# A nanobody against UPF0235 protein ENS53_04965

The binder covers the N-terminal tail and first strand of UPF0235 protein ENS53_04965 from Bryobacterales, along with a nearby loop and the hydrophobic side of a helix. All structures and outcomes here come from a computer model's assessment of the interface, and none was measured.

Target sequence: MFDTVDLKIKVIPKSSRNEIAGRLPDGTLRVKVAAPPEKGKANAELRSFLARRLGVAKSAVTIVAGEASHHKVVRVEGGESGWLERLRPDGPET

Starting nanobody: QVQLVESGGGLVQAGGSLKVSCAASGRTSRLMGMAWFRQAPGKEREFVSGITYDGSASYADSVKGRFTISRDNTKNTVSLQMDSLKPEDTAVYYCAASRFYNLLLGYEGDYQYWGQGTQVTVSS

Co-folded model of the target and the binder:
């Protein structure tokens, strides 16, 4: 059981919708956010999206590195069985 | 908040076996993976073996078939059984641990916690 985890994320702002769009070869999650990159808007949308996806409070999602970068480390607090499965990429499975 | 302590290093003859262990203490519920790296004199530190919290293991090509990584789920301990040792295996062996859910086991930059190392010496 985990009480917190850190995630390597690459944020893609100005997208038509929020989604987890895949992984880079190093395991970094590609996350599209429906927000412009400036004035912290993409960061706020990223935190909100992840909180909703994981079923945790927005305050449980913290950008701990890379706040001004597309490459971020995001810390998520709170752990229940299966909550990390909700991070799998969106899209068709075969 | 996490401390790693290695043990089990020593001197062994070529062809012999040795087991090194790493005990984690502190906020260990945050650890998503643990690994062994080694550094021989005058060389870069290199990945040896790693294991994720779900038990998936990976090995450097130079040690596959000779080394076995294992995890004791009850004690937050990771061990490396080293068989068929060669003089080229002589190094300081470091335990490392990562908080990243999506860590790359062989990349030392993904590890936030490091032990002080234990010397393994293989004589010919």
């Amino acid at each position: 059981m985990f009480d917190t985890v850190d995630l390597k994320i690459k944020v893609i702002p100005k997208s038509s919708r929020n989604e987890i769009a895949g992984r880079l070869p190093d395991g970094t999650l590609r996350v599209k956010v429906a927000a412009p990159p400036e004035k912290g808007k993409a960061n706020a949308e990223l935190r909100s999206f992840l909180a909703r996806r994981l079923g945790v409070a927005k305050s449980a999602v913290t950008i701990v590195a890379g706040e001004a970068s597309h490459h971020k480390v995001v810390r998520v607090e709170g752990g229940e069985s299966g909550w990390l499965e909700r991070l799998r990429p969106d899209g068709p499975e075969t | 908040q996490v401390q790693l302590v290695e043990s089990g290093g020593g001197l062994v003859q070529a062809g012999g076996s040795l087991k090194v262990s790493c005990a984690a203490s502190g906020r260990t519920s945050r650890l998503m993976g643990m690994a062994w790296f080694r550094q021989a004199p005058g060389k870069e530190r290199e990945f040896v073996s790693g294991i994720t919290y779900d038990g998936s293991a990976s090995y450097a090509d130079s040690v596959k078939g000779r080394f076995t990584i294992s995890r004791d789920n009850t004690k937050n301990t990771v061990s490396l059984q080293m068989d068929s040792l060669k003089p080229e295996d002589t190094a300081v062996y470091y335990c490392a641990a990562s908080r990243f859910y999506n860590l790359l086991l062989g990349y030392e930059g993904d590890y936030q916690y490091w032990g002080q190392g234990t010397q393994v010496t293989v004589s010919s």

Numbering is sequential along each chain and follows no antibody scheme. The binder's CDR1 loop meets target F2 through V5, while CDR3 runs alongside target D6 through K8. Every swap is in the binder, and each design is compared with the parent sequence, meaning the best so far.

## F to Y at position 100, Y to L at position 101

Q: Binder F100 touches target D6, K8 and V73, while Y101 pairs backbones with target D6 and contacts L7, L84 and L87. How do tyrosine and leucine fare there?

A: The design scores above the start and becomes the parent sequence. Y100 keeps the same partners. L101 retains the backbone bond and sits among target V5, L7, W83 and L84. Leucine may fit this hydrophobic pocket better, though the swaps are not tested separately.

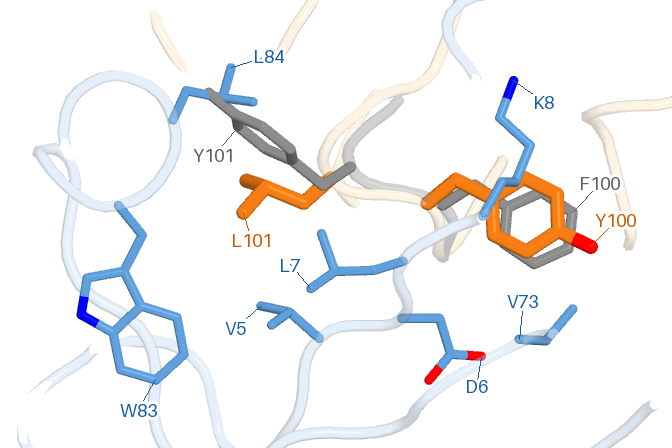
Y to L at position 101 and F to Y at position 100 (old gray, new orange), with target L7, K8 and W83 in blue. The close-ups each come from a single predicted structure, whose polar contacts are dashed; the description keeps to bonds found in a majority of the models.

## R to K at position 27, L to K at position 101

Q: Binder R27 forms a salt bridge with target D3, and L101 occupies the pocket. What if both become lysine?

A: The design falls far behind and cannot be placed reliably on the target. Burying a charge in the pocket is a plausible cause, but either swap could contribute.

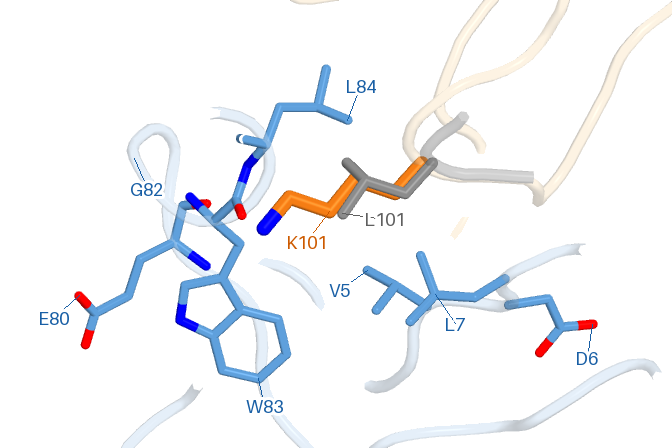
L to K at position 101, overlaid on the earlier pose near target L7, W83 and L84.

## T to S at position 28

Q: Binder T28 has no consistent target contact. Does serine make a difference?

A: It comes out ahead and is carried forward. S28 has no consistent contact either, although binder R30 gains a salt bridge to target D3 and binder R99 a hydrogen bond to target T4. Any effect is probably indirect.

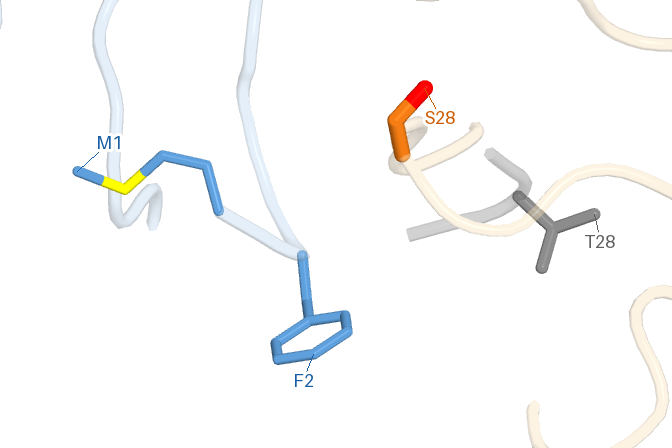
T to S at position 28 near target M1 and F2, with the old binder overlaid on the new pose.

## R to H at position 30

Q: Binder R30 now forms a salt bridge with target D3. How does histidine compare?

A: It scores about level, so the parent sequence stays. H30 only grazes target D3 and T4, suggesting that the salt bridge adds little.

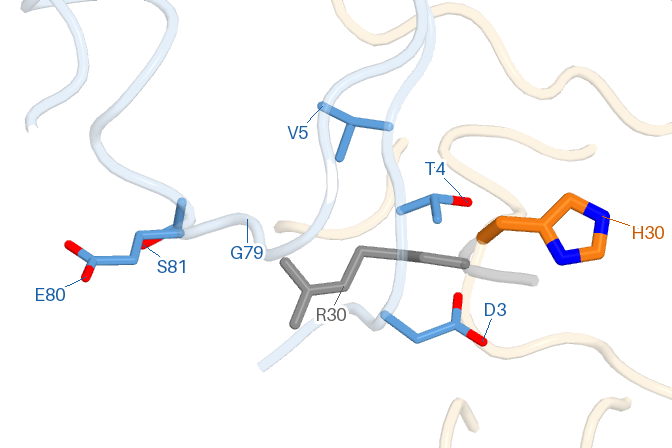
R to H at position 30, near target D3 and T4.

## L to P at position 101, N to Y at position 102

Q: Binder L101 pairs backbones with target D6, while N102 hydrogen-bonds to target K8 and G27. What do proline and tyrosine do?

A: The design scores far below the parent sequence, with no dependable placement. Proline lacks a backbone NH for strand pairing, and tyrosine replaces a small amide with a bulky ring. Either could be responsible.

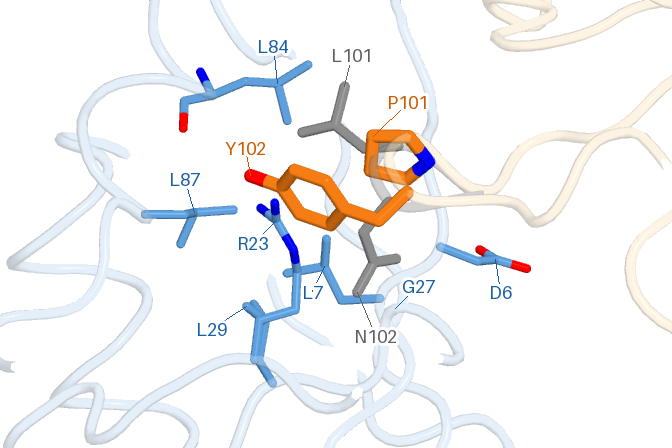
L to P at position 101 and N to Y at position 102, near target D6, L7 and G27.

## N to Q at position 102

Q: Binder N102 lies against target L7, K8 and G27, bonding through both backbone and side chain. What about glutamine, one carbon longer?

A: It comes out behind. Q102 still bonds to the backbone of target K8 and G27, but its own backbone bond to K8 disappears. The extra length probably displaces the loop.

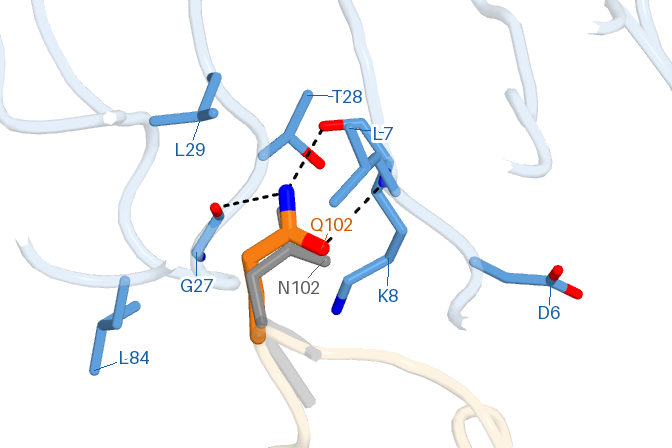
N to Q at position 102, near target L7, K8 and G27.

## N to L at position 102

Q: The amide of binder N102 bonds to the target backbone at K8 and G27. How does similarly sized leucine fare?

A: It lands far behind, and the complex is uncertain. Leucine's side chain cannot form hydrogen bonds, so this site appears to need polarity as well as a short reach.

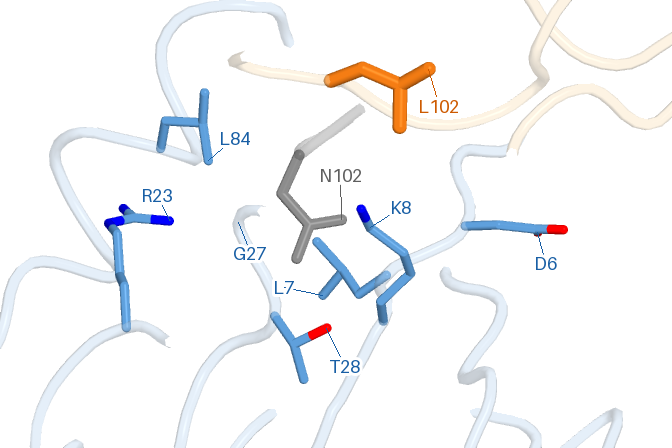
N to L at position 102, overlaid on the earlier pose near target K8 and G27.

## D to F at position 110

Q: Binder D110 forms a salt bridge with target K8. What happens with phenylalanine?

A: The design scores below the parent sequence. F110 touches target K8, D26 and G27, but the salt bridge is gone, as is binder N102's backbone bond to K8. Broader contact apparently cannot replace these polar interactions.

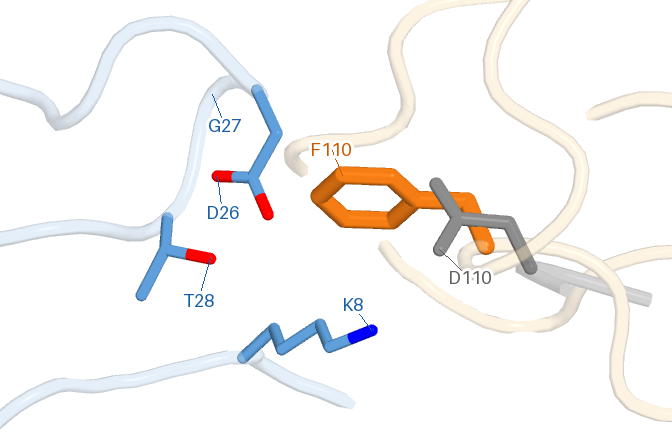
D to F at position 110, near target K8, D26 and G27.

## R to K at position 30, L to N at position 101

Q: Binder R30 pairs with target D3, and L101 contacts target L7, W83 and L84. How do lysine and asparagine compare?

A: They come out far behind in the prediction, without a reliable arrangement. Lysine preserves the charge, so the likelier cause is a polar amide in the hydrophobic pocket.

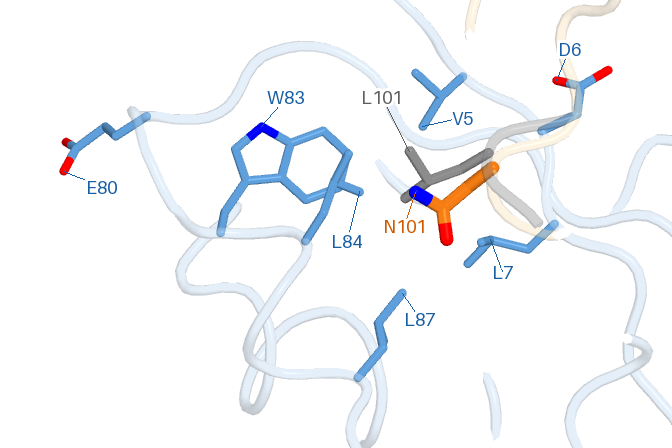
L to N at position 101, near target L7, W83 and L84.

## R to Y at position 99, L to Q at position 104

Q: Binder R99 bonds to target T4 and D6 but lies near the target's positive R75. Binder L104 touches target D26. What do tyrosine and glutamine bring?

A: The design scores below the parent sequence. Y99 keeps the backbone pairing with D6 but loses the salt bridge and the T4 bond, while Q104 still touches D26. Those losses may outweigh any relief from repulsion, though neither swap is isolated.

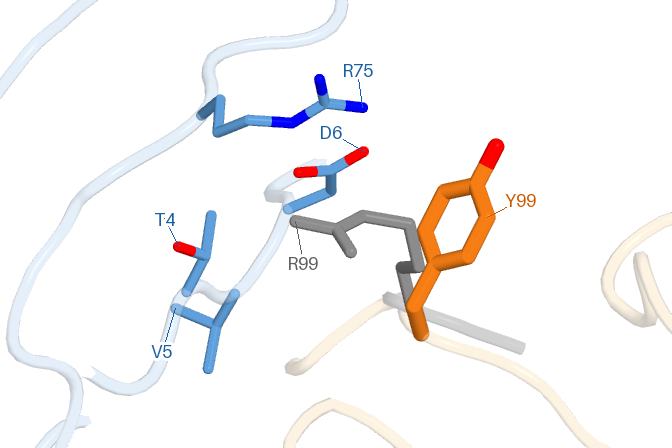
R to Y at position 99, near target T4, D6 and R75.

## Y to E at position 100, N to Y at position 102

Q: Binder Y100 covers target D6, K8 and V73, and N102 bonds to target K8 and G27. What follows from glutamate and tyrosine?

A: This design falls far behind, its placement unresolved. Glutamate may repel target D6, and tyrosine may crowd the site that asparagine occupies.

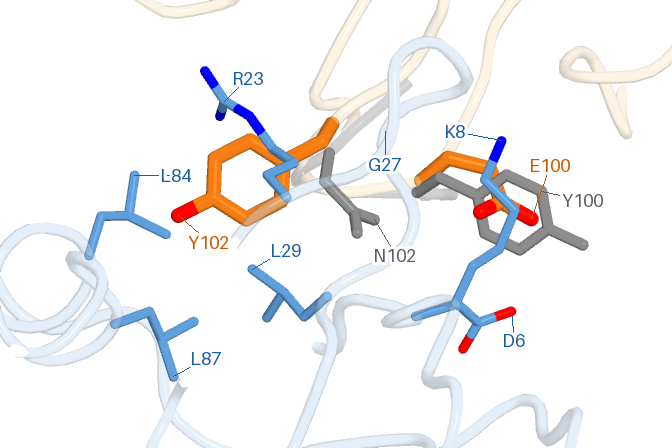
Y to E at position 100 and N to Y at position 102, near target D6, K8 and G27.

## Y to F at position 100, L to Y at position 101

Q: Binder Y100 lies across the target strand, and L101 reaches target W83. What if the starting residues return?

A: The design comes out behind. F100 keeps the same partners, while Y101 contacts target L87 instead of W83. This mirrors the first design and again suggests that leucine fits the pocket better.

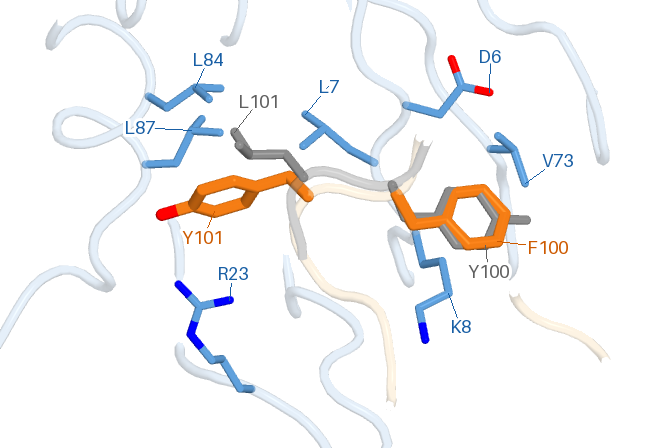
Y to F at position 100 and L to Y at position 101, near target K8, L84 and L87.

## L to F at position 101

Q: Binder L101 nestles against target L7, W83 and L84. How does phenylalanine, also hydrophobic, fare alone?

A: It scores far below the parent sequence. F101 keeps the backbone bond but trades target W83 for L87, and binder Y53 loses contact with target S81. Shape seems to matter here, although the contacts do not explain so large a drop.

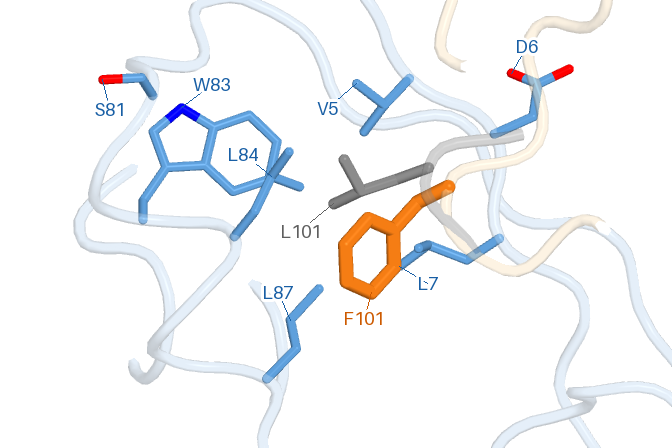
L to F at position 101, near target W83, L84 and L87.

## R to S at position 30

Q: Binder R30 makes its salt bridge with target D3. What happens with a small serine?

A: The design comes out ahead and becomes the parent sequence. S30 hydrogen-bonds to the backbone and side chain of target T4, and binder S29 gains a bond to target D3. A short hydroxyl side chain probably lets CDR1 settle closer.

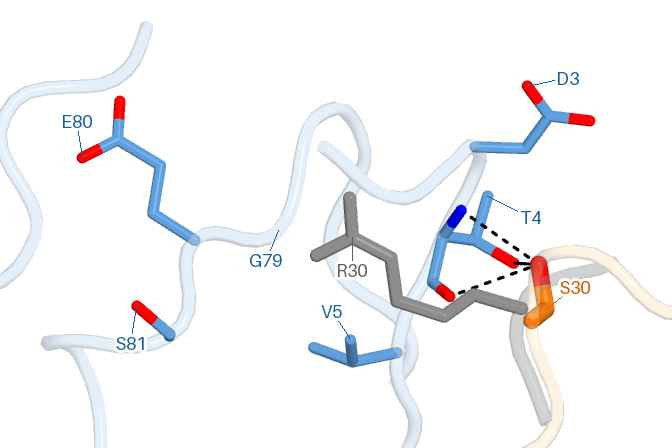
R to S at position 30, near target D3 and T4.

## Y to L at position 100

Q: Binder Y100 rests on target D6, K8 and V73. How does leucine compare?

A: It scores below the parent sequence. L100 touches target D6, L7 and K8 but misses V73, and binder R99 loses its salt bridge to D6. The longer ring may span this surface better and steady its neighbour.

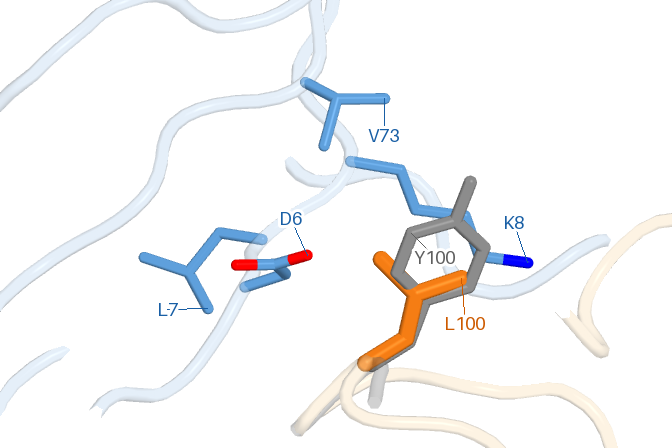
Y to L at position 100, near target D6, K8 and V73.

## Y to H at position 100

Q: What if histidine's ring replaces binder Y100 over target D6, K8 and V73?

A: The design drops far behind, and no trustworthy complex emerges. A ring alone is apparently not enough, perhaps because histidine is smaller and more polar.

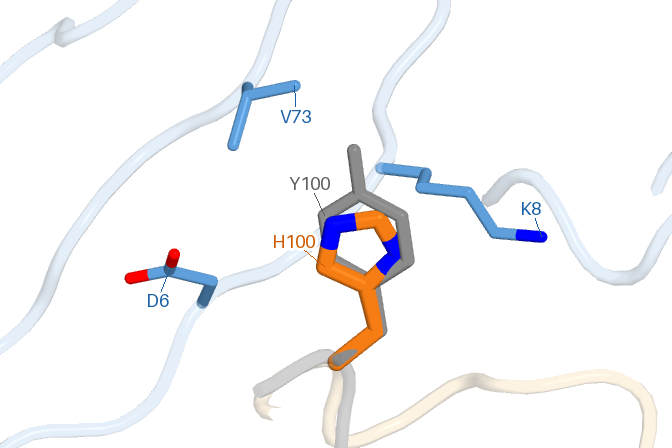
Y to H at position 100, near target D6, K8 and V73.

## M to V at position 32, Y to L at position 107

Q: Binder M32 contacts target F2 and V5, while Y107 leans on target D26. How do valine and leucine fare?

A: The design scores above the parent sequence, and both swaps are kept. V32 holds the same partners, L107 only brushes D26, and binder S29 gains a backbone pairing with target D3. Compact valine may seat the target's tail better, but neither swap can take sole credit.

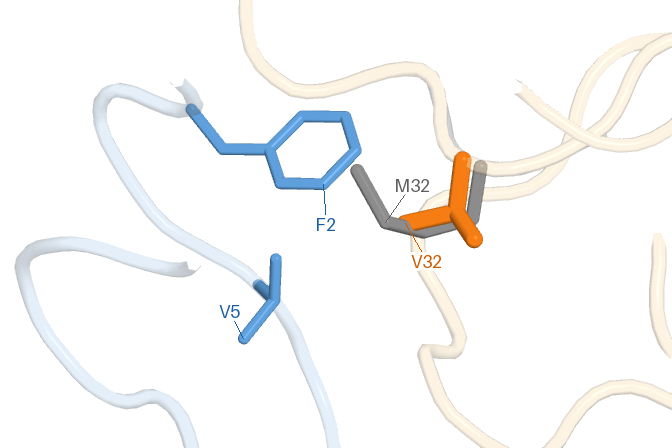
M to V at position 32, near target F2 and V5.

## L to A at position 31, Y to R at position 100

Q: Binder L31 grazes target F2, and Y100 spans target D6, K8 and V73. What do alanine and arginine do?

A: They come out behind. A31 still grazes F2, R100 touches only K8, and binder S29 and S30 lose hydrogen bonds. Replacing a ring with a positive charge beside K8 may hurt, as may a shift in CDR1.

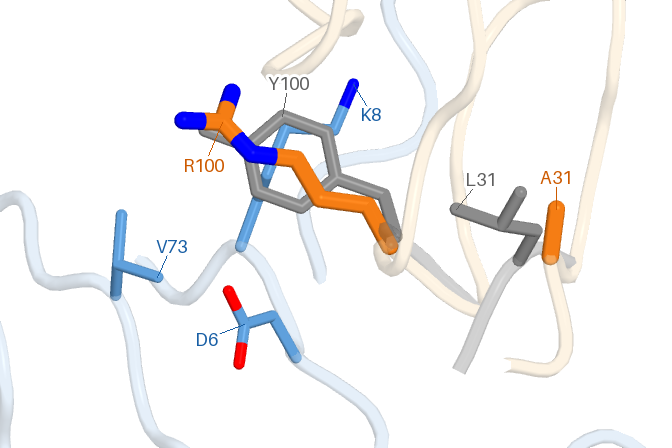
Y to R at position 100 and L to A at position 31, with target D6, K8 and V73.

## V to R at position 32, L to F at position 101

Q: Binder V32 meets target F2 and V5, and L101 fills the pocket. How do arginine and phenylalanine compare?

A: The design scores far below the parent sequence and has no reliable placement. Phenylalanine already fares poorly alone, and a charge against hydrophobic F2 and V5 may add to the cost.

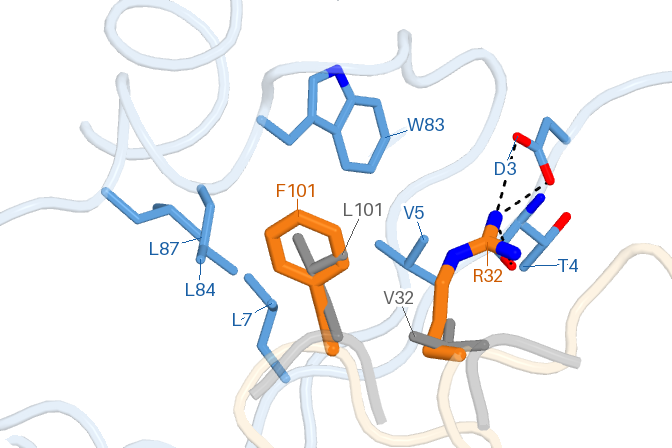
V to R at position 32 and L to F at position 101, near target V5, L7 and W83.

## The resulting design and what the target wants

The best design comes out far ahead of the start, with a confidently predicted interface. It carries T to S at position 28, R to S at 30, M to V at 32, F to Y at 100, Y to L at 101 and Y to L at 107.

Final nanobody: QVQLVESGGGLVQAGGSLKVSCAASGRSSSLVGMAWFRQAPGKEREFVSGITYDGSASYADSVKGRFTISRDNTKNTVSLQMDSLKPEDTAVYYCAASRYLNLLLGLEGDYQYWGQGTQVTVSS

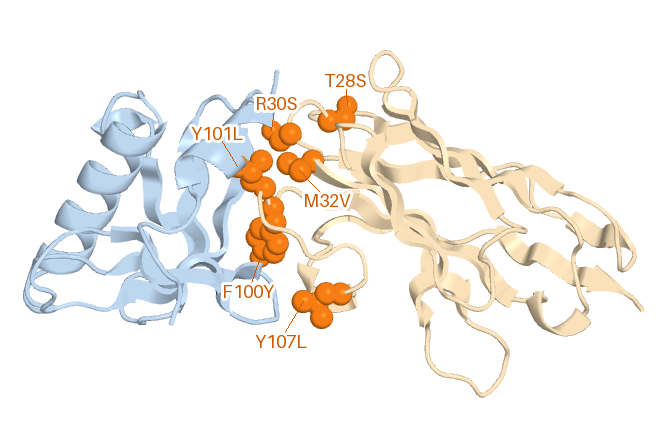
The final complex, with the target pale blue, the binder pale orange and the changed side chains as orange spheres.

The predictions favor a CDR3 that pairs with the target's first strand. Binder position 101 prefers leucine, in the pocket of target V5, L7, W83 and L84. Binder position 102 prefers asparagine, whose short amide bonds to the backbone of target K8 and G27. Binder Y100 spans target D6, K8 and V73, while binder R99 and D110 complement the charges of D6 and K8. In CDR1, the favored residues are small: serines at 28 to 30, the latter two bonding to target D3 and T4, and a hydrophobic residue at 32 against target F2 and V5.

The predictions argue against aromatic, polar or proline residues at binder position 101, longer or nonpolar ones at 102, and smaller or charged ones at 100. They also disfavor designs that give up the salt bridges to target D6 and K8.